Side-chain swaps in an antibody Fv directed at a sigma-70 region 2 domain

The target was an RNA polymerase sigma-70 region 2 domain-containing protein from Candidatus Shapirobacteria, and the sequence used may represent just one domain of it. The site was a largely helical surface, rich in acidic side chains, with exposed hydrophobic residues among them and lysines at one edge.

Target sequence: MTISKQIPNNKLQNTISDEEIIKMVVAGDEEKYGKIISRYEKRLKGFIKKLIGNNLEVDDIVEDSLILAYQNLRGFDAKQQFSSWILRIAHNKTVDYIKKKKPKLVGDDEITNYELRMKTKV

The binder was an antibody Fv, made of heavy-chain (HC) and light-chain (LC) variable domains. Its starting sequences were: VH: QVQLQQSGGGSVKPGGSLKLSCSASGFFGLKPRVSWVRQTPEKRLEWVASMEKDDTEYYPDTVKGRFTISRDTVKNIVYLQMSSLRSEDTAMYYCVRRYSHQVYWGQGTTVTVSS VL: DVLLTQTPLSLPVSLGEQASISCRSSQSLVDSYGNTRFEWYLQKPGQSPKLLIYKVSNRFSGVPDRFSGSGSGTDFTLKISRVEAEDLGIYYCFQTLNGRATFGGGTKLEIK

Modelled complex:
């Protein structure tokens, strides 16, 4: 039985899913990862700024996250949303940054508070 | 993988000019910090130019005013324009791309400045 | 600019010995965010330099755990716990504070 074909014109025709892009990259079309970078660079920056404020390291954490995601694309479960997967990578990289700053910023209690805020985030 | 390919080296007389090129292959769209590092015949490594992600340029006093770093983001190529060359500029020149702590070096290009 | 003074300039060792290389900076390499902008590189014969250690003590991917870095804002040490033949070459310390950069003078690690 055919389901309705009423799809909003042009929006769906011009949107390739992240998961389809990842399949192309894994199959050898590595330049397609540029589309993922374009889609996520600002979103990752905003997400990381929410956690650690406006900081010069924000751009480095964005880069680390995009590179780590690229290196581990074969481990991505295509049944899950790529957006959730790359945001988890960025979260983990941000936590790594907080832990490396521990002697400079605060004692263990403040690092625990950062971790608690990250766990309670929707 | 990012891979760097250099070109444009050679021999020139003092006072001459050369333009070095460094192209990258691999994924695009992620803008690096770029730099040029030279290695003298005595095996000393010397930084000679860098360009930040916002295109801010930095140079040591030894080459300031004589060397210019630039890039073509469409072709993904980094350049080093060298002018007023001196014998002490003789070295192996490396381009370097940095993405956070991922550091990629080119294969090196020899520049020889002699009469 | 920042001056890096590296010692020794030449370090002959026997295979299996520990090696220790020092680098001293003319000023603190700690940036305003608490990161220490200090690295170690190895250049093997016929190759480009390769990153070994970043931010003082973090081993780069694939670097064996016999390499360790330590130090503080001006004094840094690279140790190789048991030298192997593949470790031979020239070691350079490196700083990149505020967009500028300096290398140490190099330490040639060679077999006695």
């Amino acid at each position: 039985m055919t389901i309705s074909k009423q799809i909003p014109n042009n929006k769906l025709q011009n949107t390739i899913s992240d998961e389809e892009i990842i399949k192309m990259v894994v199959a050898g079309d590595e330049e397609k990862y540029g589309k993922i970078i374009s889609r996520y660079e600002k979103r990752l920056k905003g997400f990381i700024k929410k956690l650690i404020g406006n900081n010069l390291e924000v751009d480095d954490i964005v880069e680390d996250s995009l590179i780590l995601a690229y290196q581990n694309l074969r481990g991505f479960d295509a049944k899950q949303q790529f957006s959730s997967w790359i945001l988890r990578i960025a979260h983990n990289k941000t936590v790594d940054y907080i832990k490396k700053k521990k002697p400079k910023l605060v004692g263990d209690d403040e690092i625990t508070n950062y971790e608690l805020r990250m766990k309670t985030k929707v | 993988q990012v891979q760097l390919q250099q070109s444009g080296g050679g021999s020139v007389k003092p006072g001459g000019s050369l333009k070095l090129s460094c192209s990258a292959s691999g994924f695009f769209g992620l803008k690096p910090r770029v730099s040029w590092v030279r290695q003298t015949p005595e095996k000393r490594l010397e930084w000679v130019a860098s360009m930040e992600k916002d295109d801010t340029e930095y140079y040591p006093d030894t080459v300031k005013g004589r060397f210019t770093i630039s890039r073509d983001t469409v072709k993904n190529i980094v350049y080093l324009q060298m002018s007023s060359l001196r014998s002490e500029d003789t070295a192996m020149y490396y381009c370097v791309r940095r993405y956070s702590h991922q550091v990629y070096w080119g294969q090196g290009t020899t520049v020889t400045v002699s009469s | 600019d920042v001056l890096l003074t590296q010692t020794p300039l030449s370090l002959p060792v026997s295979l299996g010995e520990q090696a220790s290389i020092s680098c001293r900076s003319s000023q603190s390499l700690v940036d305003s965010y608490g990161n220490t902008r200090f690295e170690w590189y190895l250049q093997k014969p016929g190759q480009s330099p390769k990153l070994l250690i970043y931010k003082v003590s973090n081993r780069f991917s694939g670097v064996p755990d016999r390499f360790s870095g330590s130090g503080s804002g001006t004094d840094f040490t690279l140790k190789i716990s048991r030298v192997e033949a593949e470790d031979l070459g020239i070691y350079y310390c490196f700083q990149t504070l505020n967009g500028r950069a300096t290398f140490g003078g190099g330490t040639k690690l060679e077999i006695k």

Numbering runs sequentially along each chain, not by an antibody scheme, and residues without an HC or LC prefix belong to the target. All structures and effects on binding were computed, and none was measured.

In the starting model, HC L30, HC Y99 and HC Q102 gathered around target I67, while HC F27 lay against Y70 and HC F28 against E31. HC K53 formed a salt bridge with E63, and HC S100 hydrogen bonded to E63 and D64. LC Y33 rested on L56, and LC N35 hydrogen bonded to E57. Each step applied one or more swaps to the best design so far and was judged against it.

The first step examined HC Y99H, HC S100V and LC Y33F together, and the prediction was sharply reduced binding. In CDR-H3, HC Y99 had covered target I67, and HC S100 had bonded to D64 and, through its backbone, to E63. In CDR-L1, LC Y33 had leaned on L56. The variant could not be placed reliably, so its contacts were unknown. Histidine offers less hydrophobic surface than tyrosine, and valine and phenylalanine lack the hydroxyls they replaced, but these effects could not be separated. The swaps were dropped.

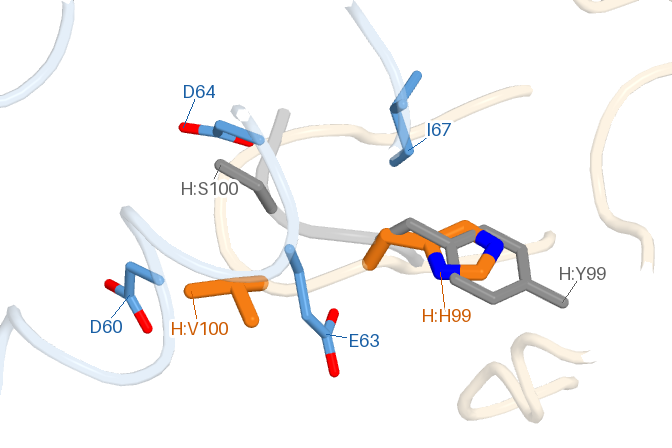
HC S100V and HC Y99H near target D60, E63, D64 and I67, with old side chains in gray, new ones in orange and target residues in blue. The close-ups each come from a single predicted structure, whose polar contacts are dashed; only those that persist from model to model count as bonds in the text.

When the binder took on HC G29R, HC S100P and LC Y33L, the predicted result was a large loss of binding. Again no dependable pose emerged. HC G29, in CDR-H1, had only grazed target I37, whereas the other two positions had made firm contacts. Proline has neither a hydroxyl nor a backbone NH, so it would probably be a poor partner for E63 and D64, although it was not tested alone. The starting design was retained.

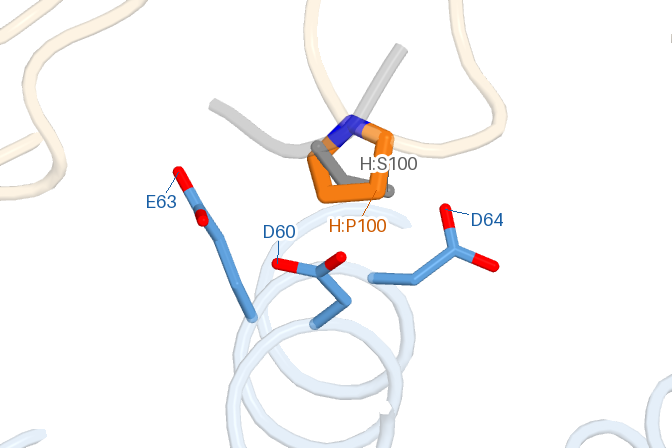
HC S100P beside target D60, E63 and D64.

For the variant carrying HC K53R and HC S100H, predicted affinity fell steeply. It too lacked a trustworthy pose and was discarded. Arginine kept the charge with which HC K53, in CDR-H2, had paired with target E63, but both replacements were bulkier than the originals. Every variant lacking HC S100 had now fared badly, which suggested that a small hydrogen-bond donor suited the space beside D64, though other swaps had always accompanied the change.

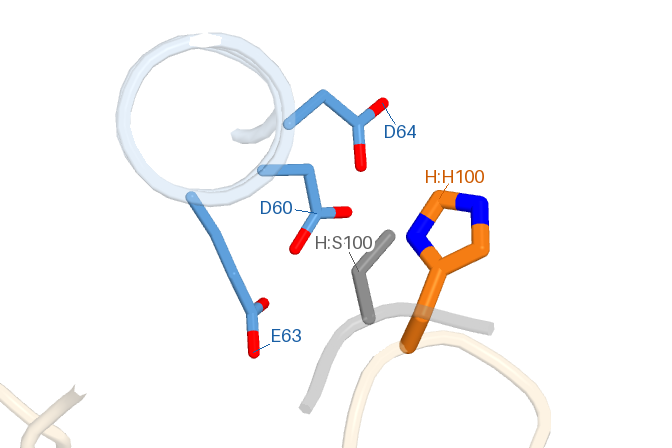
HC S100H beside target D60, E63 and D64.

The computed call for HC G29K, LC S32R and LC N58D was a gain in binding. LC N58, in CDR-L2, had scarcely reached target K100, whereas the aspartate formed a salt bridge with it. HC K29 only brushed G34 and I37, and LC position 32 made no stable contact before or after. Nearby, LC Y33 gained a hydrogen bond to the backbone of N54, and LC N35 gave up E57 to bond with and lie against Y97. The salt bridge was the most visible explanation, but the added positive charges may also have suited the acidic surface. All three swaps were carried forward.

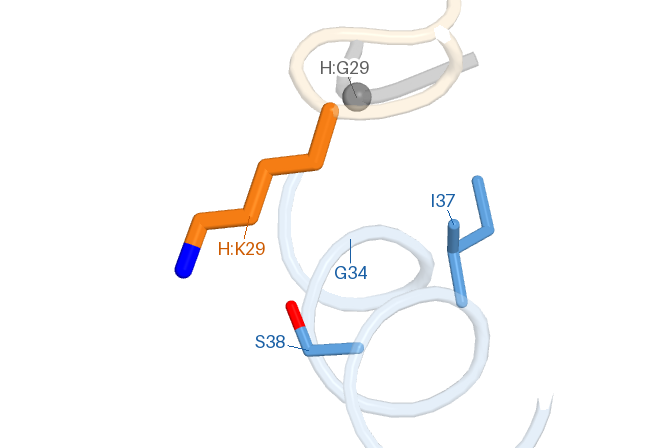
HC G29K with target G34, I37 and S38.

Together, HC F28N, HC K29S and HC H101R were predicted to render the binder less potent. HC position 28 had no lasting contact with either side chain, and HC S29, like the lysine, only skimmed the target. HC R101 pressed against D64, which the histidine had hardly reached. The pose shifted, however, and while the HC gained contacts with E63 and I67, LC Y33 lost N54 and N55 and LC N35 lost its bond to Y97. Gains on one chain seemed to have come at the other's expense, and the swaps were set aside.

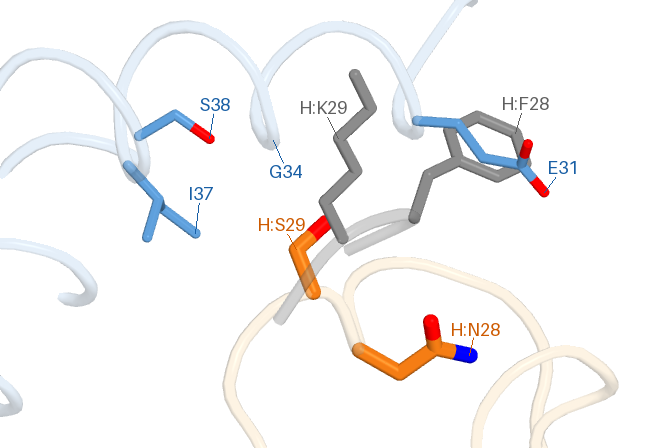
HC K29S and HC F28N with target E31, G34, I37 and S38.

Given LC Y33T alone, the binder was expected to bind much worse. The tyrosine had lain across target N55 and L56 and bonded to the backbone of N54. Threonine kept L56 and made a backbone hydrogen bond to K101, but no longer engaged N54 or N55. LC N35 also reverted from Y97 to E57, and LC R37 lost a salt bridge with D60. The long aromatic side chain and its hydroxyl therefore appeared to hold CDR-L1 in place, and the tyrosine stayed.

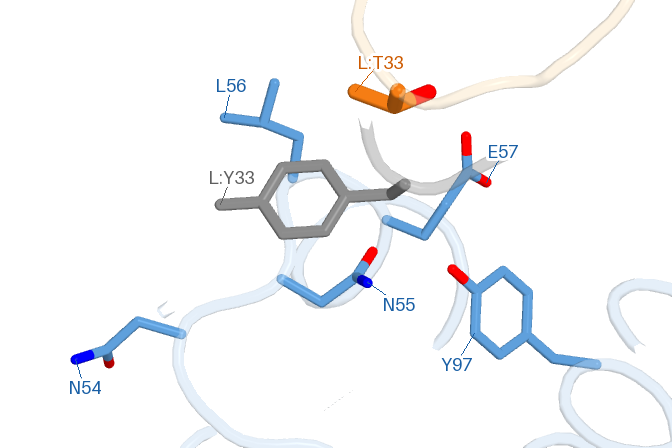
LC Y33T with target N54, N55, L56, E57 and Y97.

The next step looked at HC E52Q, for which the prediction was enhanced binding. Neither side chain at this CDR-H2 position made steady contact with the target, and the only addition was a backbone hydrogen bond from LC Y33 to K101, on the other chain. The contacts thus explained little. Glutamine preserves the size of glutamate without its charge, which may have eased repulsion from the acidic site. This variant became the best design so far.

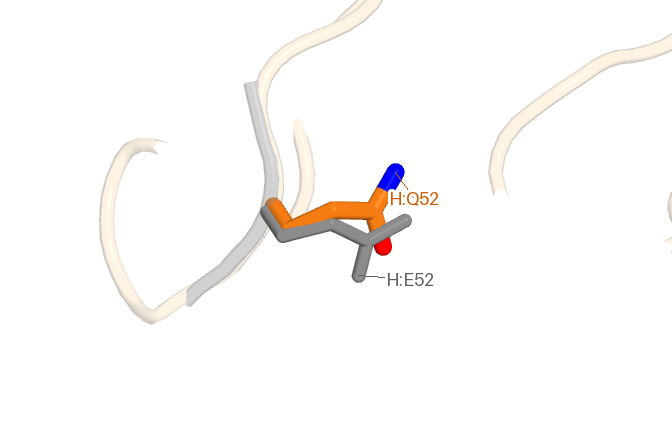
HC E52Q, with no target residue close enough to be drawn.

With HC F27I and LC D58P introduced, the modelled result was a severe loss of binding. HC F27 had spanned target E30 and Y70, while isoleucine reached only Y70. LC P58 stayed at the fringe of K100 but could not replace the salt bridge. Further off, HC R33 lost a salt bridge with E63, LC Y33 left N55, and LC N35 again traded Y97 for E57. Either swap could have been responsible, and neither was kept.

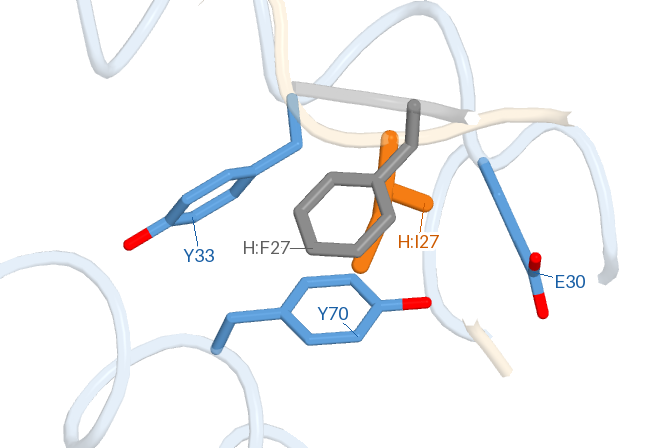
HC F27I with target E30, Y33 and Y70.

For the HC T56S variant, predicted affinity stayed about level. Neither threonine nor serine at this CDR-H2 position engaged the target, so removing a methyl group plausibly mattered little. HC Q102 lost its contact with I67, without an evident overall cost. The best design so far was unchanged.

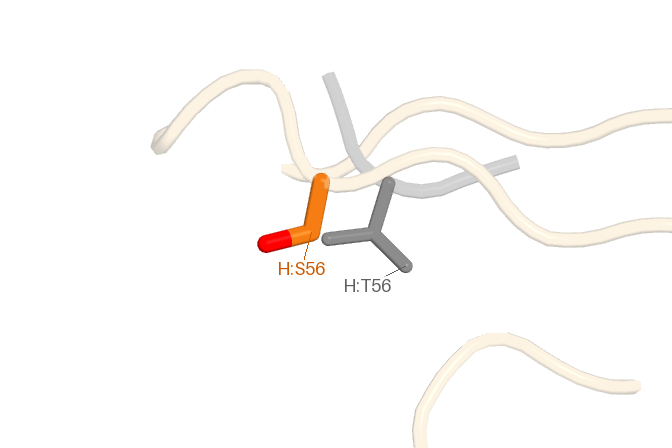
HC T56S, with no target residue near enough to be shown.

The predicted call for LC N35E was a heavy loss of binding. The asparagine had been hydrogen bonding to target N55 and Y97, and the glutamate variant yielded no convincing pose. Glutamate is longer, lacks the amide's donor group and would bring a negative charge near E57, any of which might have disrupted the site. The swap was rejected.

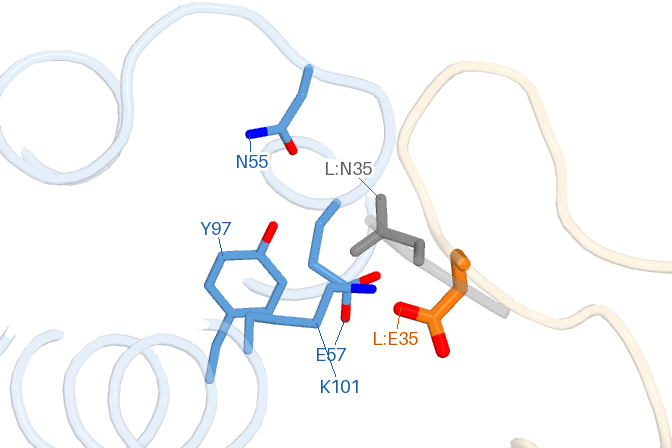
LC N35E with target N55, E57, Y97 and K101.

LC N35G combined with LC D58E was predicted to leave the binder far less potent. Glycine gave up the bonds to target N55 and Y97 and made no stable contact in their place, while LC E58 preserved the salt bridge with K100. This pointed to LC position 35, although the longer acid was not tested separately. Read with the previous step, it suggested that the amide itself was needed, and that avoiding a negative charge was not enough. Neither swap was adopted.

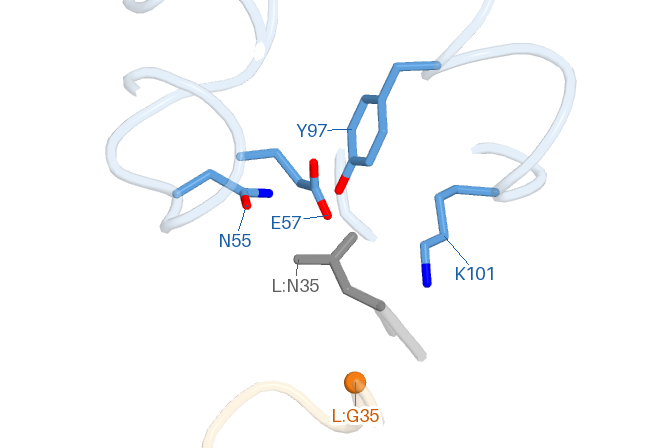
LC N35G with target N55, E57, Y97 and K101.

Given HC Q102Y, the binder was expected to bind better. The glutamine in CDR-H3 had touched only target I67, whereas tyrosine lay against both I67 and D64, and HC Y99 gained contact with E63. A broad ring with a polar tip probably suited a hydrophobic residue bordered by acids. The swap was carried forward.

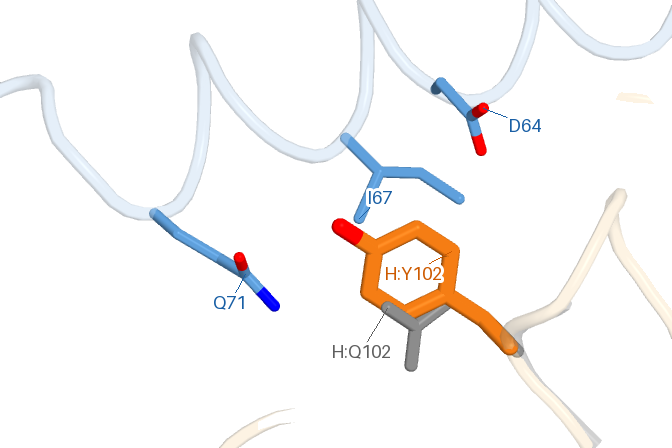
HC Q102Y with target D64, I67 and Q71.

HC F28E and HC K29H were then examined together, and the prediction was stronger binding. By this stage HC F28 had settled against target I37, I67 and Y70, and the glutamate only grazed E31, G34 and I37. HC H29 rested on G34 as the lysine had. Meanwhile HC F27 gained contact with Y70, and HC K53 with D59. The loop may have seated better without adjacent phenylalanines, but the contacts did not readily explain why a more acidic pair was favored here. Both swaps entered the best design so far.

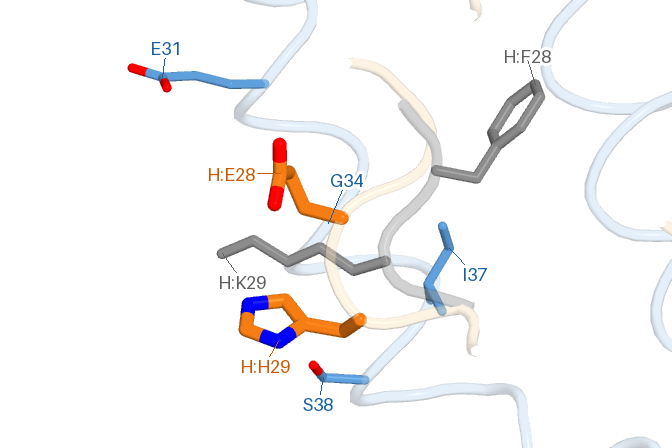
HC F28E and HC K29H with target E31, G34, I37 and S38, the old binder laid onto the new pose.

When the binder received HC Y99T and LC G34T, the computed result was a large loss of binding. HC Y99 had covered target E63 and I67, while LC G34 had made no regular contact. No reliable pose was found, and the pair was dropped. Like histidine earlier, threonine offered less surface to cover I67, but replacing a glycine could also have strained CDR-L1 between LC Y33 and LC N35.

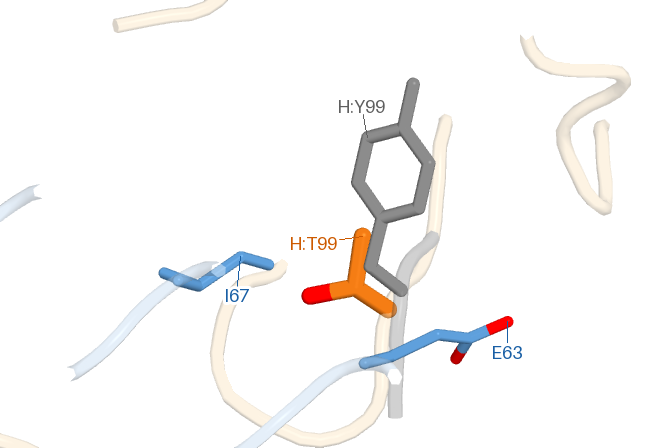
HC Y99T with target E63 and I67, the variant laid onto the earlier design's pose.

The best design overall carried HC F28E, HC G29H (by way of lysine), HC E52Q, HC Q102Y, LC S32R and LC N58D. It was predicted to bind far better than the starting design, and its interface was modelled with confidence.

Final sequences: VH: QVQLQQSGGGSVKPGGSLKLSCSASGFEHLKPRVSWVRQTPEKRLEWVASMQKDDTEYYPDTVKGRFTISRDTVKNIVYLQMSSLRSEDTAMYYCVRRYSHYVYWGQGTTVTVSS VL: DVLLTQTPLSLPVSLGEQASISCRSSQSLVDRYGNTRFEWYLQKPGQSPKLLIYKVSDRFSGVPDRFSGSGSGTDFTLKISRVEAEDLGIYYCFQTLNGRATFGGGTKLEIK

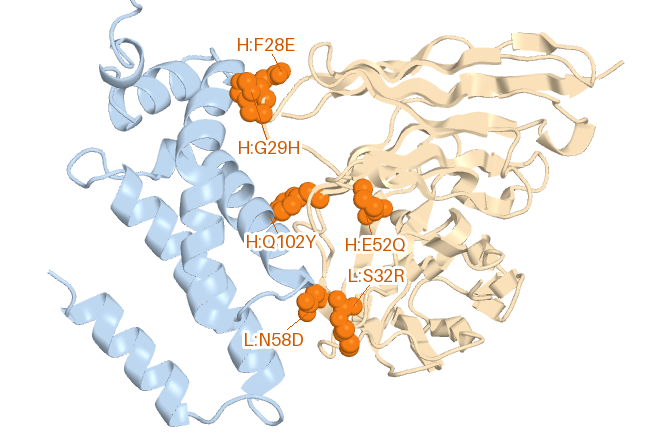
The whole final complex, with the target in pale blue, the binder in pale orange and side chains that differ from the start as orange spheres.

Taken together, the predictions favored a binder that covered the target's hydrophobic patch and complemented the charges around it. Aromatic side chains at HC F27, HC Y99 and HC Y102 covered I67, with HC F27 also reaching I37 and Y70, and HC L30 lying against I37 and L66. Among the acids, the small HC S100 bonded to E63 and D64, and HC H101 to D64. Positive side chains supplied salt bridges: HC K53 with E41 and E63, LC R37 with E57 and D60, and LC K55 with E57. At the other edge, the models favored a tyrosine at LC 33 over N55 and L56, an asparagine at LC 35 for Y97, and an acid at LC 58 opposite K100.

The clearest things to avoid, each tested alone, were shortening LC Y33 to threonine, placing glutamate at LC 35 and retaining glutamate instead of glutamine at HC 52. Replacing HC F27, HC Y99, HC K53 or HC S100, or removing the acid at LC 58, also looked unfavorable, though only in combined swaps. HC 56 tolerated serine, and HC 28 did not need an aromatic ring.